# A nanobody against the ribonuclease P protein

The starting design is a nanobody that lays its CDR2 loop against the protein component of ribonuclease P from Planctomycetota. All structures and binding changes here are computed predictions, not observations.

Target: MNNVDLSERFPKEHRLRKIPGFIRVYQHRCSVSDRLVILYGCRNEAGISRLGLSVSRKVGNAVVRNRWKRLLREAFRLSNQKLPVAIDLVVIPKRGGQPCLASLVNSLGSLSWELDRRLRKKIQGR

Starting design: QVQLVESGGGLVQAEGSLRLSCLVSGDDISKYSMGWYRQAPGKQREFVARINVLDSTAYADSVRGRFTISKDNSKKTLYLQMGSLQPEDTAVYYCRLFTRRSYWGQGTQVTVSS

Modelled complex:
């Protein structure tokens, strides 16, 4: 049984600091997307993967936006052991998406590994 | 109950090589990401290398191309192969098991003489 204490919130060390972290991630201009989300990312020197969420008002009202945030944080927490290492991620939900935990776990998994592959090419090609 | 024990440190000449080991008892390492960190005197502990459960790796820029992280799940052991060692690599090296509560080893000293 992997029922970890779900009241244990998204750990602080896995939170991407909004101003400096989001700017640095966006400046790498490396993104991938599917029907639910757009993912930006870059490698970090911290050795841990970190998550930032950018949920626009156009995605819905506060209830809808908070549901997106909760689901994305839970999906990241459940996936963390299998996600690419040492990557900073910014997730942008798409308008009209209908998220559930399972679909977001799948999106984070597939998109983050595609992003990791692109980031490795940039390091090698530079 | 979970214990991590580093070994393989020592004194080595510049440009030399060392292989560090970290033996883990009390848990199954195949389920967790693991990593190496180091701390030189007077400096903060810094990230060196990490490997996840799918064998994907990442390295600090300062060691990329010289160090290789690997693990053997059946032996419950994490490795760090260190090559082209320089005096700046002198530090205590620690292994880390990334559970919800991270576990750390006590460290092994690596000293690189010029």
């Amino acid at each position: 049984m992997n029922n970890v204490d779900l009241s244990e919130r998204f750990p602080k060390e896995h939170r991407l600091r909004k101003i400096p972290g989001f700017i640095r991630v966006y400046q790498h201009r490396c993104s991938v997307s599917d029907r639910l989300v757009i993912l930006y990312g870059c490698r970090n020197e911290a050795g841990i993967s970190r998550l930032g969420l950018s949920v626009s008002r156009k995605v819905g009202n506060a209830v809808v936006r908070n549901r997106w945030k909760r689901l994305l944080r839970e999906a990241f927490r459940l996936s963390n052991q299998k996600l690419p290492v040492a990557i900073d991620l910014v997730v942008i939900p798409k308008r009209g998406g209908q998220p559930c935990l399972a679909s977001l776990v799948n999106s984070l998994g597939s998109l983050s590994w595609e992003l990791d592959r692109r980031l490795r090419k940039k390091i090698q090609g530079r | 109950q979970v214990q991590l024990v580093e070994s393989g440190g020592g004194l080595v000449q510049a440009e030399g090589s060392l292989r560090l080991s970290c033996l883990v008892s009390g848990d199954d390492i195949s389920k967790y990401s693991m990593g190496w960190y180091r701390q030189a005197p007077g400096k903060q502990r810094e990230f060196v290398a990490r490997i996840n459960v799918l064998d994907s790796t990442a390295y600090a820029d300062s060691v990329r191309g010289r160090f290789t992280i690997s693990k053997d799940n059946s032996k419950k052991t994490l490795y760090l192969q260190m090559g082209s060692l320089q005096p700046e690599d002198t530090a205590v090296y620690y292994c880390r098991l990334f559970t919800r509560r991270s576990y750390w080893g006590q460290g092994t000293q690596v000293t690189v003489s010029s």

Numbering is sequential along each chain, not by an antibody scheme. The binder's Arg50, Asn52 and Ala58 gather around target Val85, while its Leu54 and Ser56 rest on target Trp113. Binder Ser33 and Phe98 make backbone hydrogen bonds with target Gln81, and binder Arg96 forms a salt bridge with target Glu13. Each mutant is compared with the baseline, the best design so far.

## CDR2 and its neighbours

Problem: True or false? Mutating Asn52 to His and Tyr59 to Arg leaves predicted binding about the same.

Solution: False; it is far weaker, with no reliable pose. Asn52 hydrogen-bonds to the backbone of target Leu83, where a ring may not fit. Tyr59, which grazes target Glu45, changes too, so the cause is uncertain.

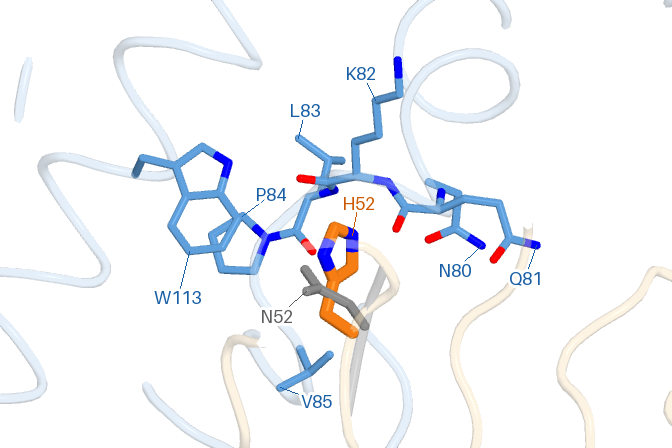
Asn52 to His, overlaid on the earlier pose near target Leu83 and Val85, with the old side chain gray, the new orange and target residues blue. These views use one predicted model apiece and draw its polar contacts as dashes; the text goes by what most predictions agree on, which may be fewer bonds.

Problem: What's the verdict on Tyr32 to Ala with Thr57 to Ala?

Solution: Favourable: predicted binding improves, and this becomes the baseline. Position 32 still brushes target Gln81, and position 57 keeps its backbone hydrogen bond to target Arg120. Elsewhere, binder Tyr37 gains a hydrogen bond to target Ala46's backbone, and binder Arg100 a salt bridge with target Glu8.

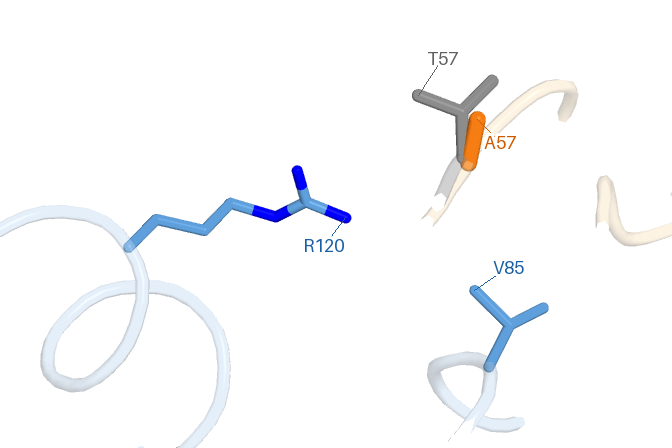
Thr57 to Ala, with target Val85 and Arg120.

Problem: After Ala32 to Tyr, Val53 to Gly, Ser56 to Tyr and Ala58 to Asn, how well does the nanobody bind?

Solution: Far less well, the model predicts, and no pose is dependable. Glycine removes the side chain that covers target Gln81 and Lys82, and larger residues at 56 and 58 may crowd target Trp113 and Val85.

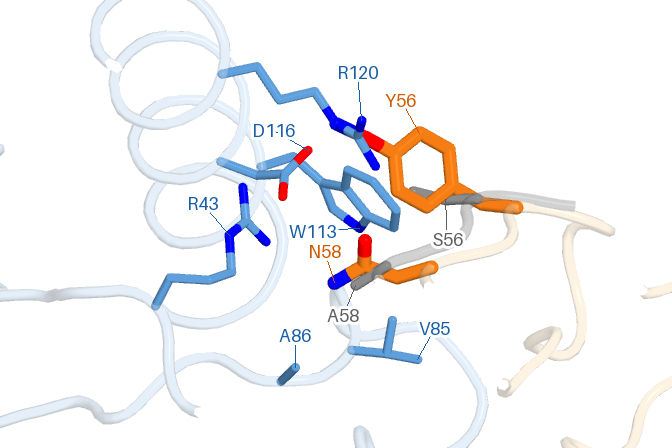
Ser56 to Tyr and Ala58 to Asn, with target Val85, Trp113 and Arg120.

Problem: After Lys31 to Tyr, Ala57 to Ile, Ala58 to Gln and Phe98 to Tyr, is binding more or less avid?

Solution: Much less avid in the model, which cannot place the binder confidently. Lys31 is peripheral, but the other mutations add bulk beside target Arg120, Val85 and Ile48, which may disturb the fit.

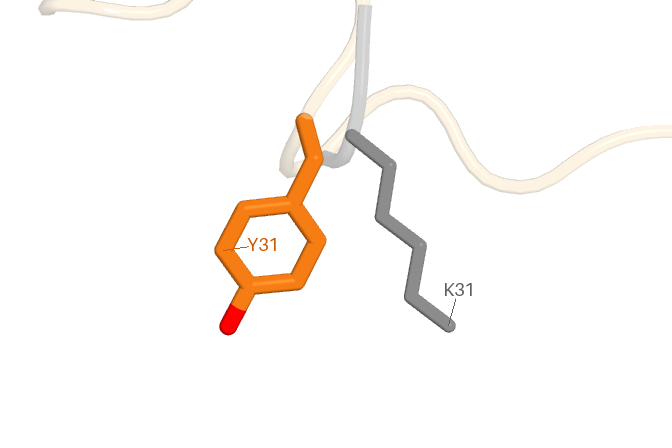
Lys31 to Tyr on the earlier pose, with no target residue close enough to draw.

## CDR3 and the central surface

Problem: If Ser102 were mutated to His, would binding suffer?

Solution: No, it is predicted to hold steady, so the baseline stays. Histidine hydrogen-bonds to target Glu13, which serine only grazes, but binder Arg100 loses its salt bridge, perhaps offsetting the gain.

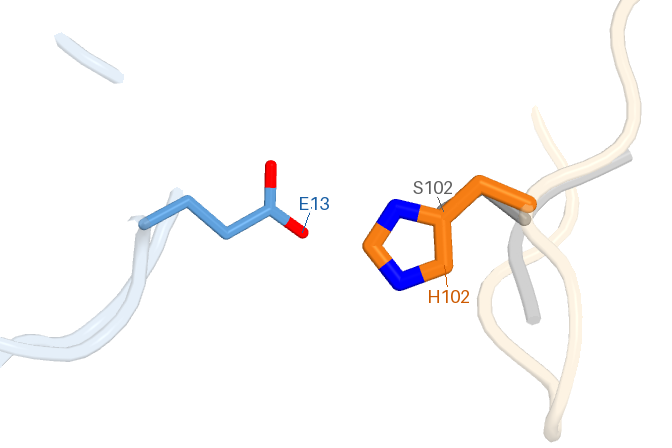
Ser102 to His, with target Glu13.

Problem: True or false? Ser33 to Gly, Phe98 to Leu, Thr99 to Ile and Arg100 to Tyr leave predicted binding about the same.

Solution: False; it falls sharply, and no convincing pose remains. The first three positions border target Gln81, and Phe98 also leans on target Ile48. Tyrosine cannot replace Arg100's charge opposite target Glu8. Any of these could matter.

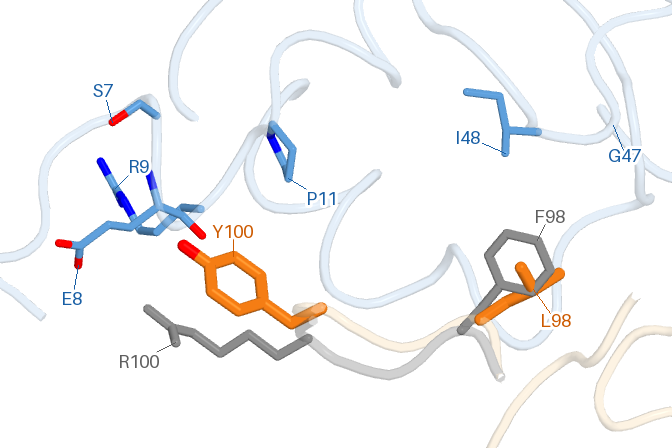
Phe98 to Leu and Arg100 to Tyr on the earlier pose, with target Glu8 and Ile48.

Problem: What's the verdict on Ala57 to Thr?

Solution: Unfavourable, with weaker predicted binding. Both residues keep the backbone hydrogen bond to target Arg120, so the contacts don't explain it. This lone reversal does support alanine's share in the earlier gain; perhaps a branched side chain suits the loop less well.

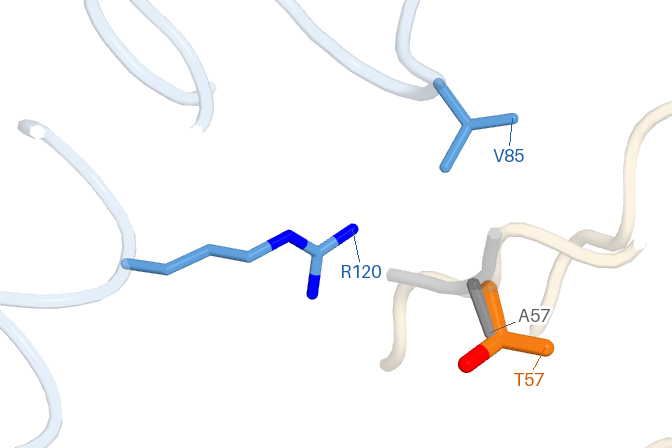
Ala57 to Thr, with target Val85 and Arg120.

Problem: After Ser33 to Ile and Asn52 to Phe, how well does the nanobody bind?

Solution: Far less well, by prediction, without a trustworthy pose. Two small polar residues beside target Gln81 and Leu83 become bulky and hydrophobic, and phenylalanine's side chain cannot hydrogen-bond to Leu83's backbone.

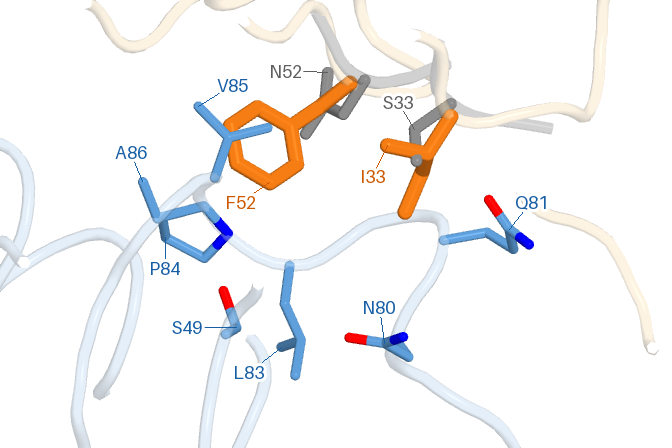
Asn52 to Phe and Ser33 to Ile on the earlier pose, with target Gln81, Leu83 and Val85.

Problem: After Arg50 to Asn, Val53 to Leu, Leu54 to Glu and Ser56 to Phe, is binding more or less avid?

Solution: Much less avid, as modelled, and the pose is unresolved. Asparagine may fall short of target Gly47's backbone, which Arg50 hydrogen-bonds. Leucine adds bulk by target Lys82, glutamate puts charge against target Trp113, and phenylalanine lacks serine's hydroxyl for target Arg120.

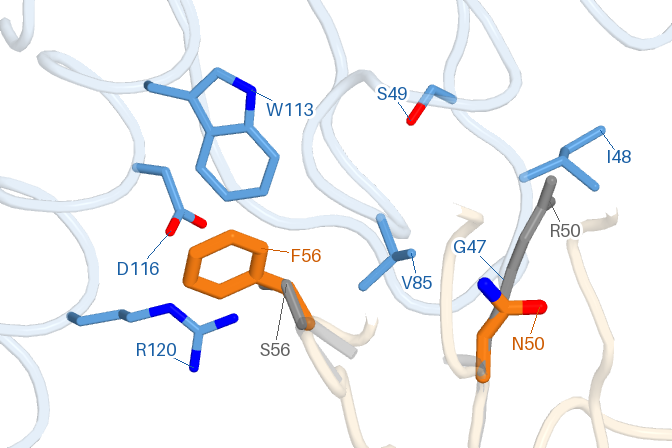
Ser56 to Phe and Arg50 to Asn on the earlier pose, with target Gly47, Trp113 and Arg120.

## The two ends of CDR3

Problem: If Ser102 became His and Tyr103 became Phe, would binding suffer?

Solution: No, the prediction holds steady, and neither mutation is kept. His102 again hydrogen-bonds to target Glu13, while position 103 has no lasting target contact.

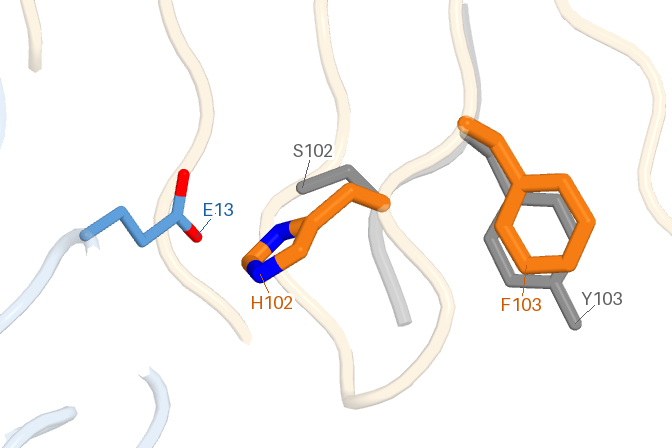
Ser102 to His and Tyr103 to Phe, with target Glu13.

Problem: True or false? Tyr103 to Phe alone leaves predicted binding about the same.

Solution: True, and the baseline stands. Neither ring engages the target. Binder Arg100's salt bridge disappears, suggesting that it contributes little.

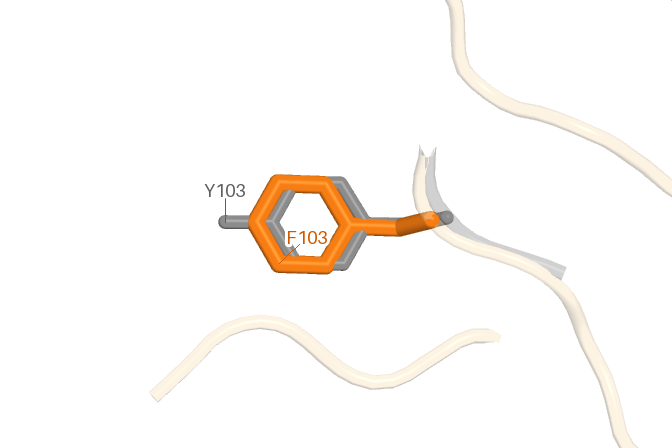
Tyr103 to Phe, with no target residue close enough to draw.

Problem: What's the verdict on Arg96 to Asn?

Solution: Strongly favourable: predicted binding improves greatly, giving a new baseline. Asparagine gives up the salt bridge with target Glu13 and makes no stable contact itself. Binder Thr99 gains a backbone hydrogen bond to target Gln81, and binder Arg50 trades its hydrogen bond for packing against target Gly47 and Ile48. Binder Asn52 and Phe98 stop packing against target Val85 and Ile48, respectively. Removing the long arginine plausibly lets the interface settle differently.

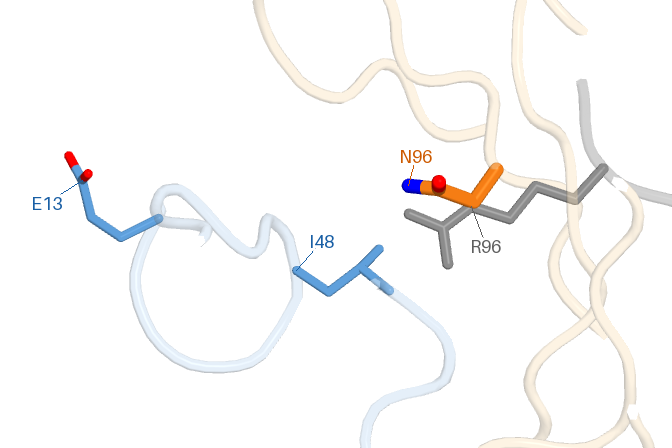
Arg96 to Asn, with target Glu13 and Ile48.

## Across the loops

Problem: After Ser33 to Thr and Asn52 to Trp, how well does the nanobody bind?

Solution: Far less well, according to the model, with no credible pose. Threonine adds only a methyl near target Gln81, but tryptophan is much larger than the asparagine facing target Leu83. Every ring tried at 52 accompanies a steep drop, though never as a lone mutation.

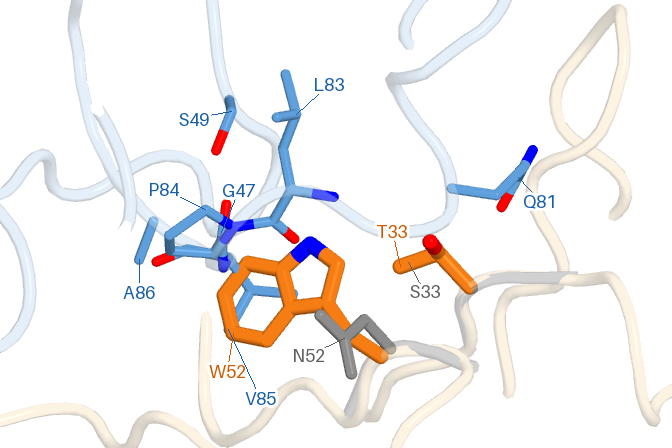
Asn52 to Trp and Ser33 to Thr on the earlier pose, with target Gln81, Leu83 and Val85.

Problem: After Leu54 to Trp and Phe98 to Tyr, is binding more or less avid?

Solution: Much less avid, by prediction. Trp54 keeps target Lys82 and adds Trp113, but Tyr98 lies against target Asn80, losing phenylalanine's contact with His14 and its backbone bond to Gln81. Binder Arg100 also approaches target Arg77, a like charge. These costs may outweigh the added packing.

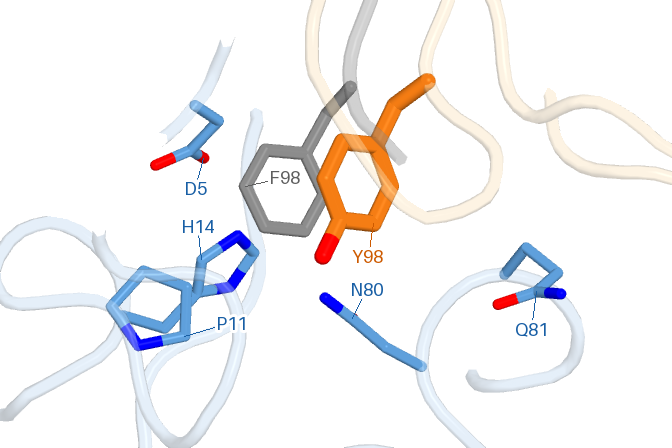
Phe98 to Tyr, with target His14, Asn80 and Gln81.

Problem: If Tyr103 became Phe on this baseline, would binding suffer?

Solution: No, it is expected to hold steady, and the baseline stays. The position still has no persistent target contact, so its hydroxyl seems dispensable.

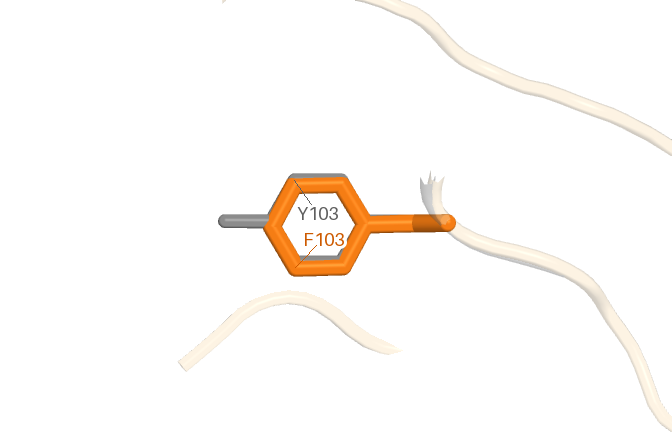
Tyr103 to Phe, with the old binder overlaid on the new pose and no target residue close enough to draw.

Problem: True or false? Asp55 to Gly, Ala58 to Gly, Ser102 to His and Tyr103 to Phe leave predicted binding about the same.

Solution: False; it improves, and all four join the baseline. Unlike the serine it replaces, His102 rests on target Glu13 and hydrogen-bonds to target His14. Gly58 still skims target Val85, while positions 55 and 103 stay clear. Histidine may help here, or the glycines may relax CDR2; the mutant cannot separate them.

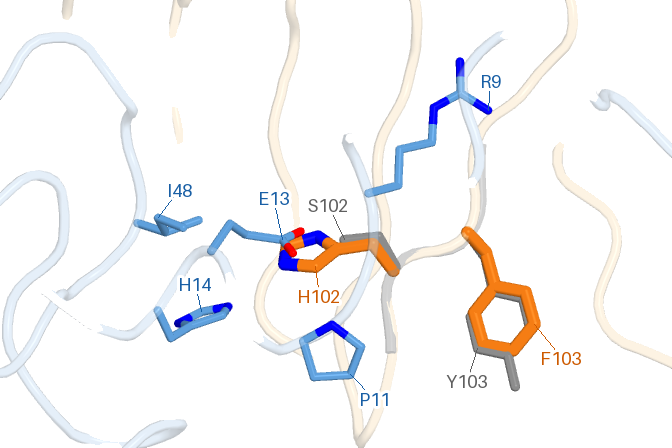
Ser102 to His and Tyr103 to Phe, with target Glu13 and His14.

Problem: What's the verdict on Ile51 to Met with Ser56 to Gly?

Solution: Unfavourable, with weaker predicted binding, so neither is kept. Position 51 only grazes target Val85 either way. Gly56 loses serine's hydrogen bond to target Arg120 and most of its contact with Trp113, a plausible cause.

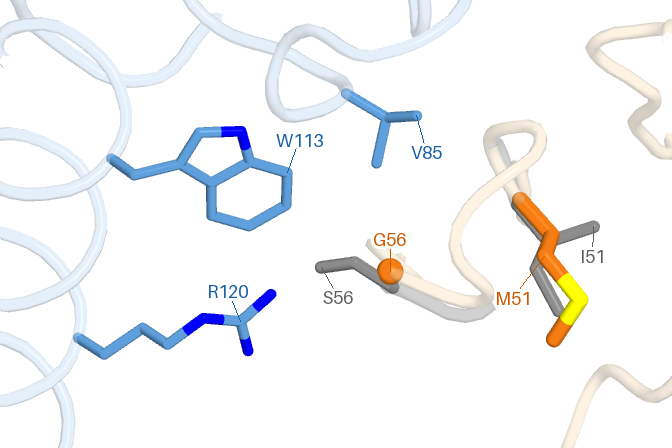
Ser56 to Gly and Ile51 to Met, with target Val85, Trp113 and Arg120.

## What the target wants

The best design carries Ala32, Gly55, Ala57, Gly58, Asn96, His102 and Phe103. It has a confidently modelled interface and is predicted to bind far better than the start.

Final design: QVQLVESGGGLVQAEGSLRLSCLVSGDDISKASMGWYRQAPGKQREFVARINVLGSAGYADSVRGRFTISKDNSKKTLYLQMGSLQPEDTAVYYCNLFTRRHFWGQGTQVTVSS

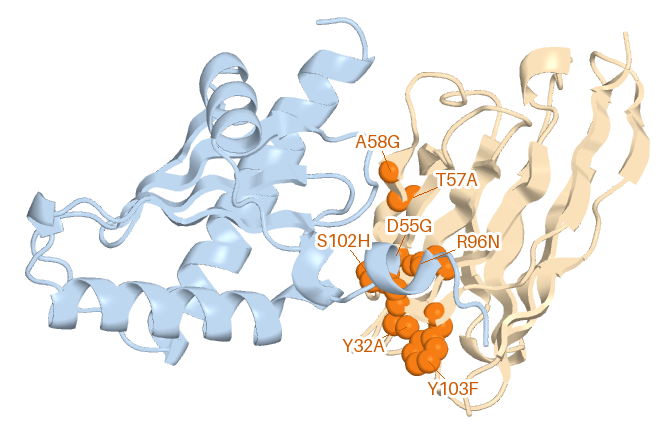
The final complex, with the target pale blue, the binder pale orange and side chains that differ from the start as orange spheres.

The predictions favor a binder that surrounds target Gln81 with backbone hydrogen bonds, here from Ser33, Val53, Phe98 and Thr99. Binder Tyr37, Phe47 and Arg50 cover the target loop around Gly47, with Arg50 also reaching Val85. CDR2 appears to need compact residues: polar Asn52 for target Leu83's backbone, aliphatic Val53 and Leu54 for target Lys82, and Ser56 and Ala57 for target Arg120, with the serine also against Trp113. In CDR3, the predictions favor asparagine over arginine at 96 and phenylalanine at 98, and they accommodate histidine at 102 beside target Glu13 and His14.

They argue against threonine at 57 and, from combined mutations only, against rings at 52 or 56, glycine at 56, bulk at 58 and replacing Ser33 or Phe98. A salt bridge is not worth keeping for its own sake: the largest predicted gain comes with losing one.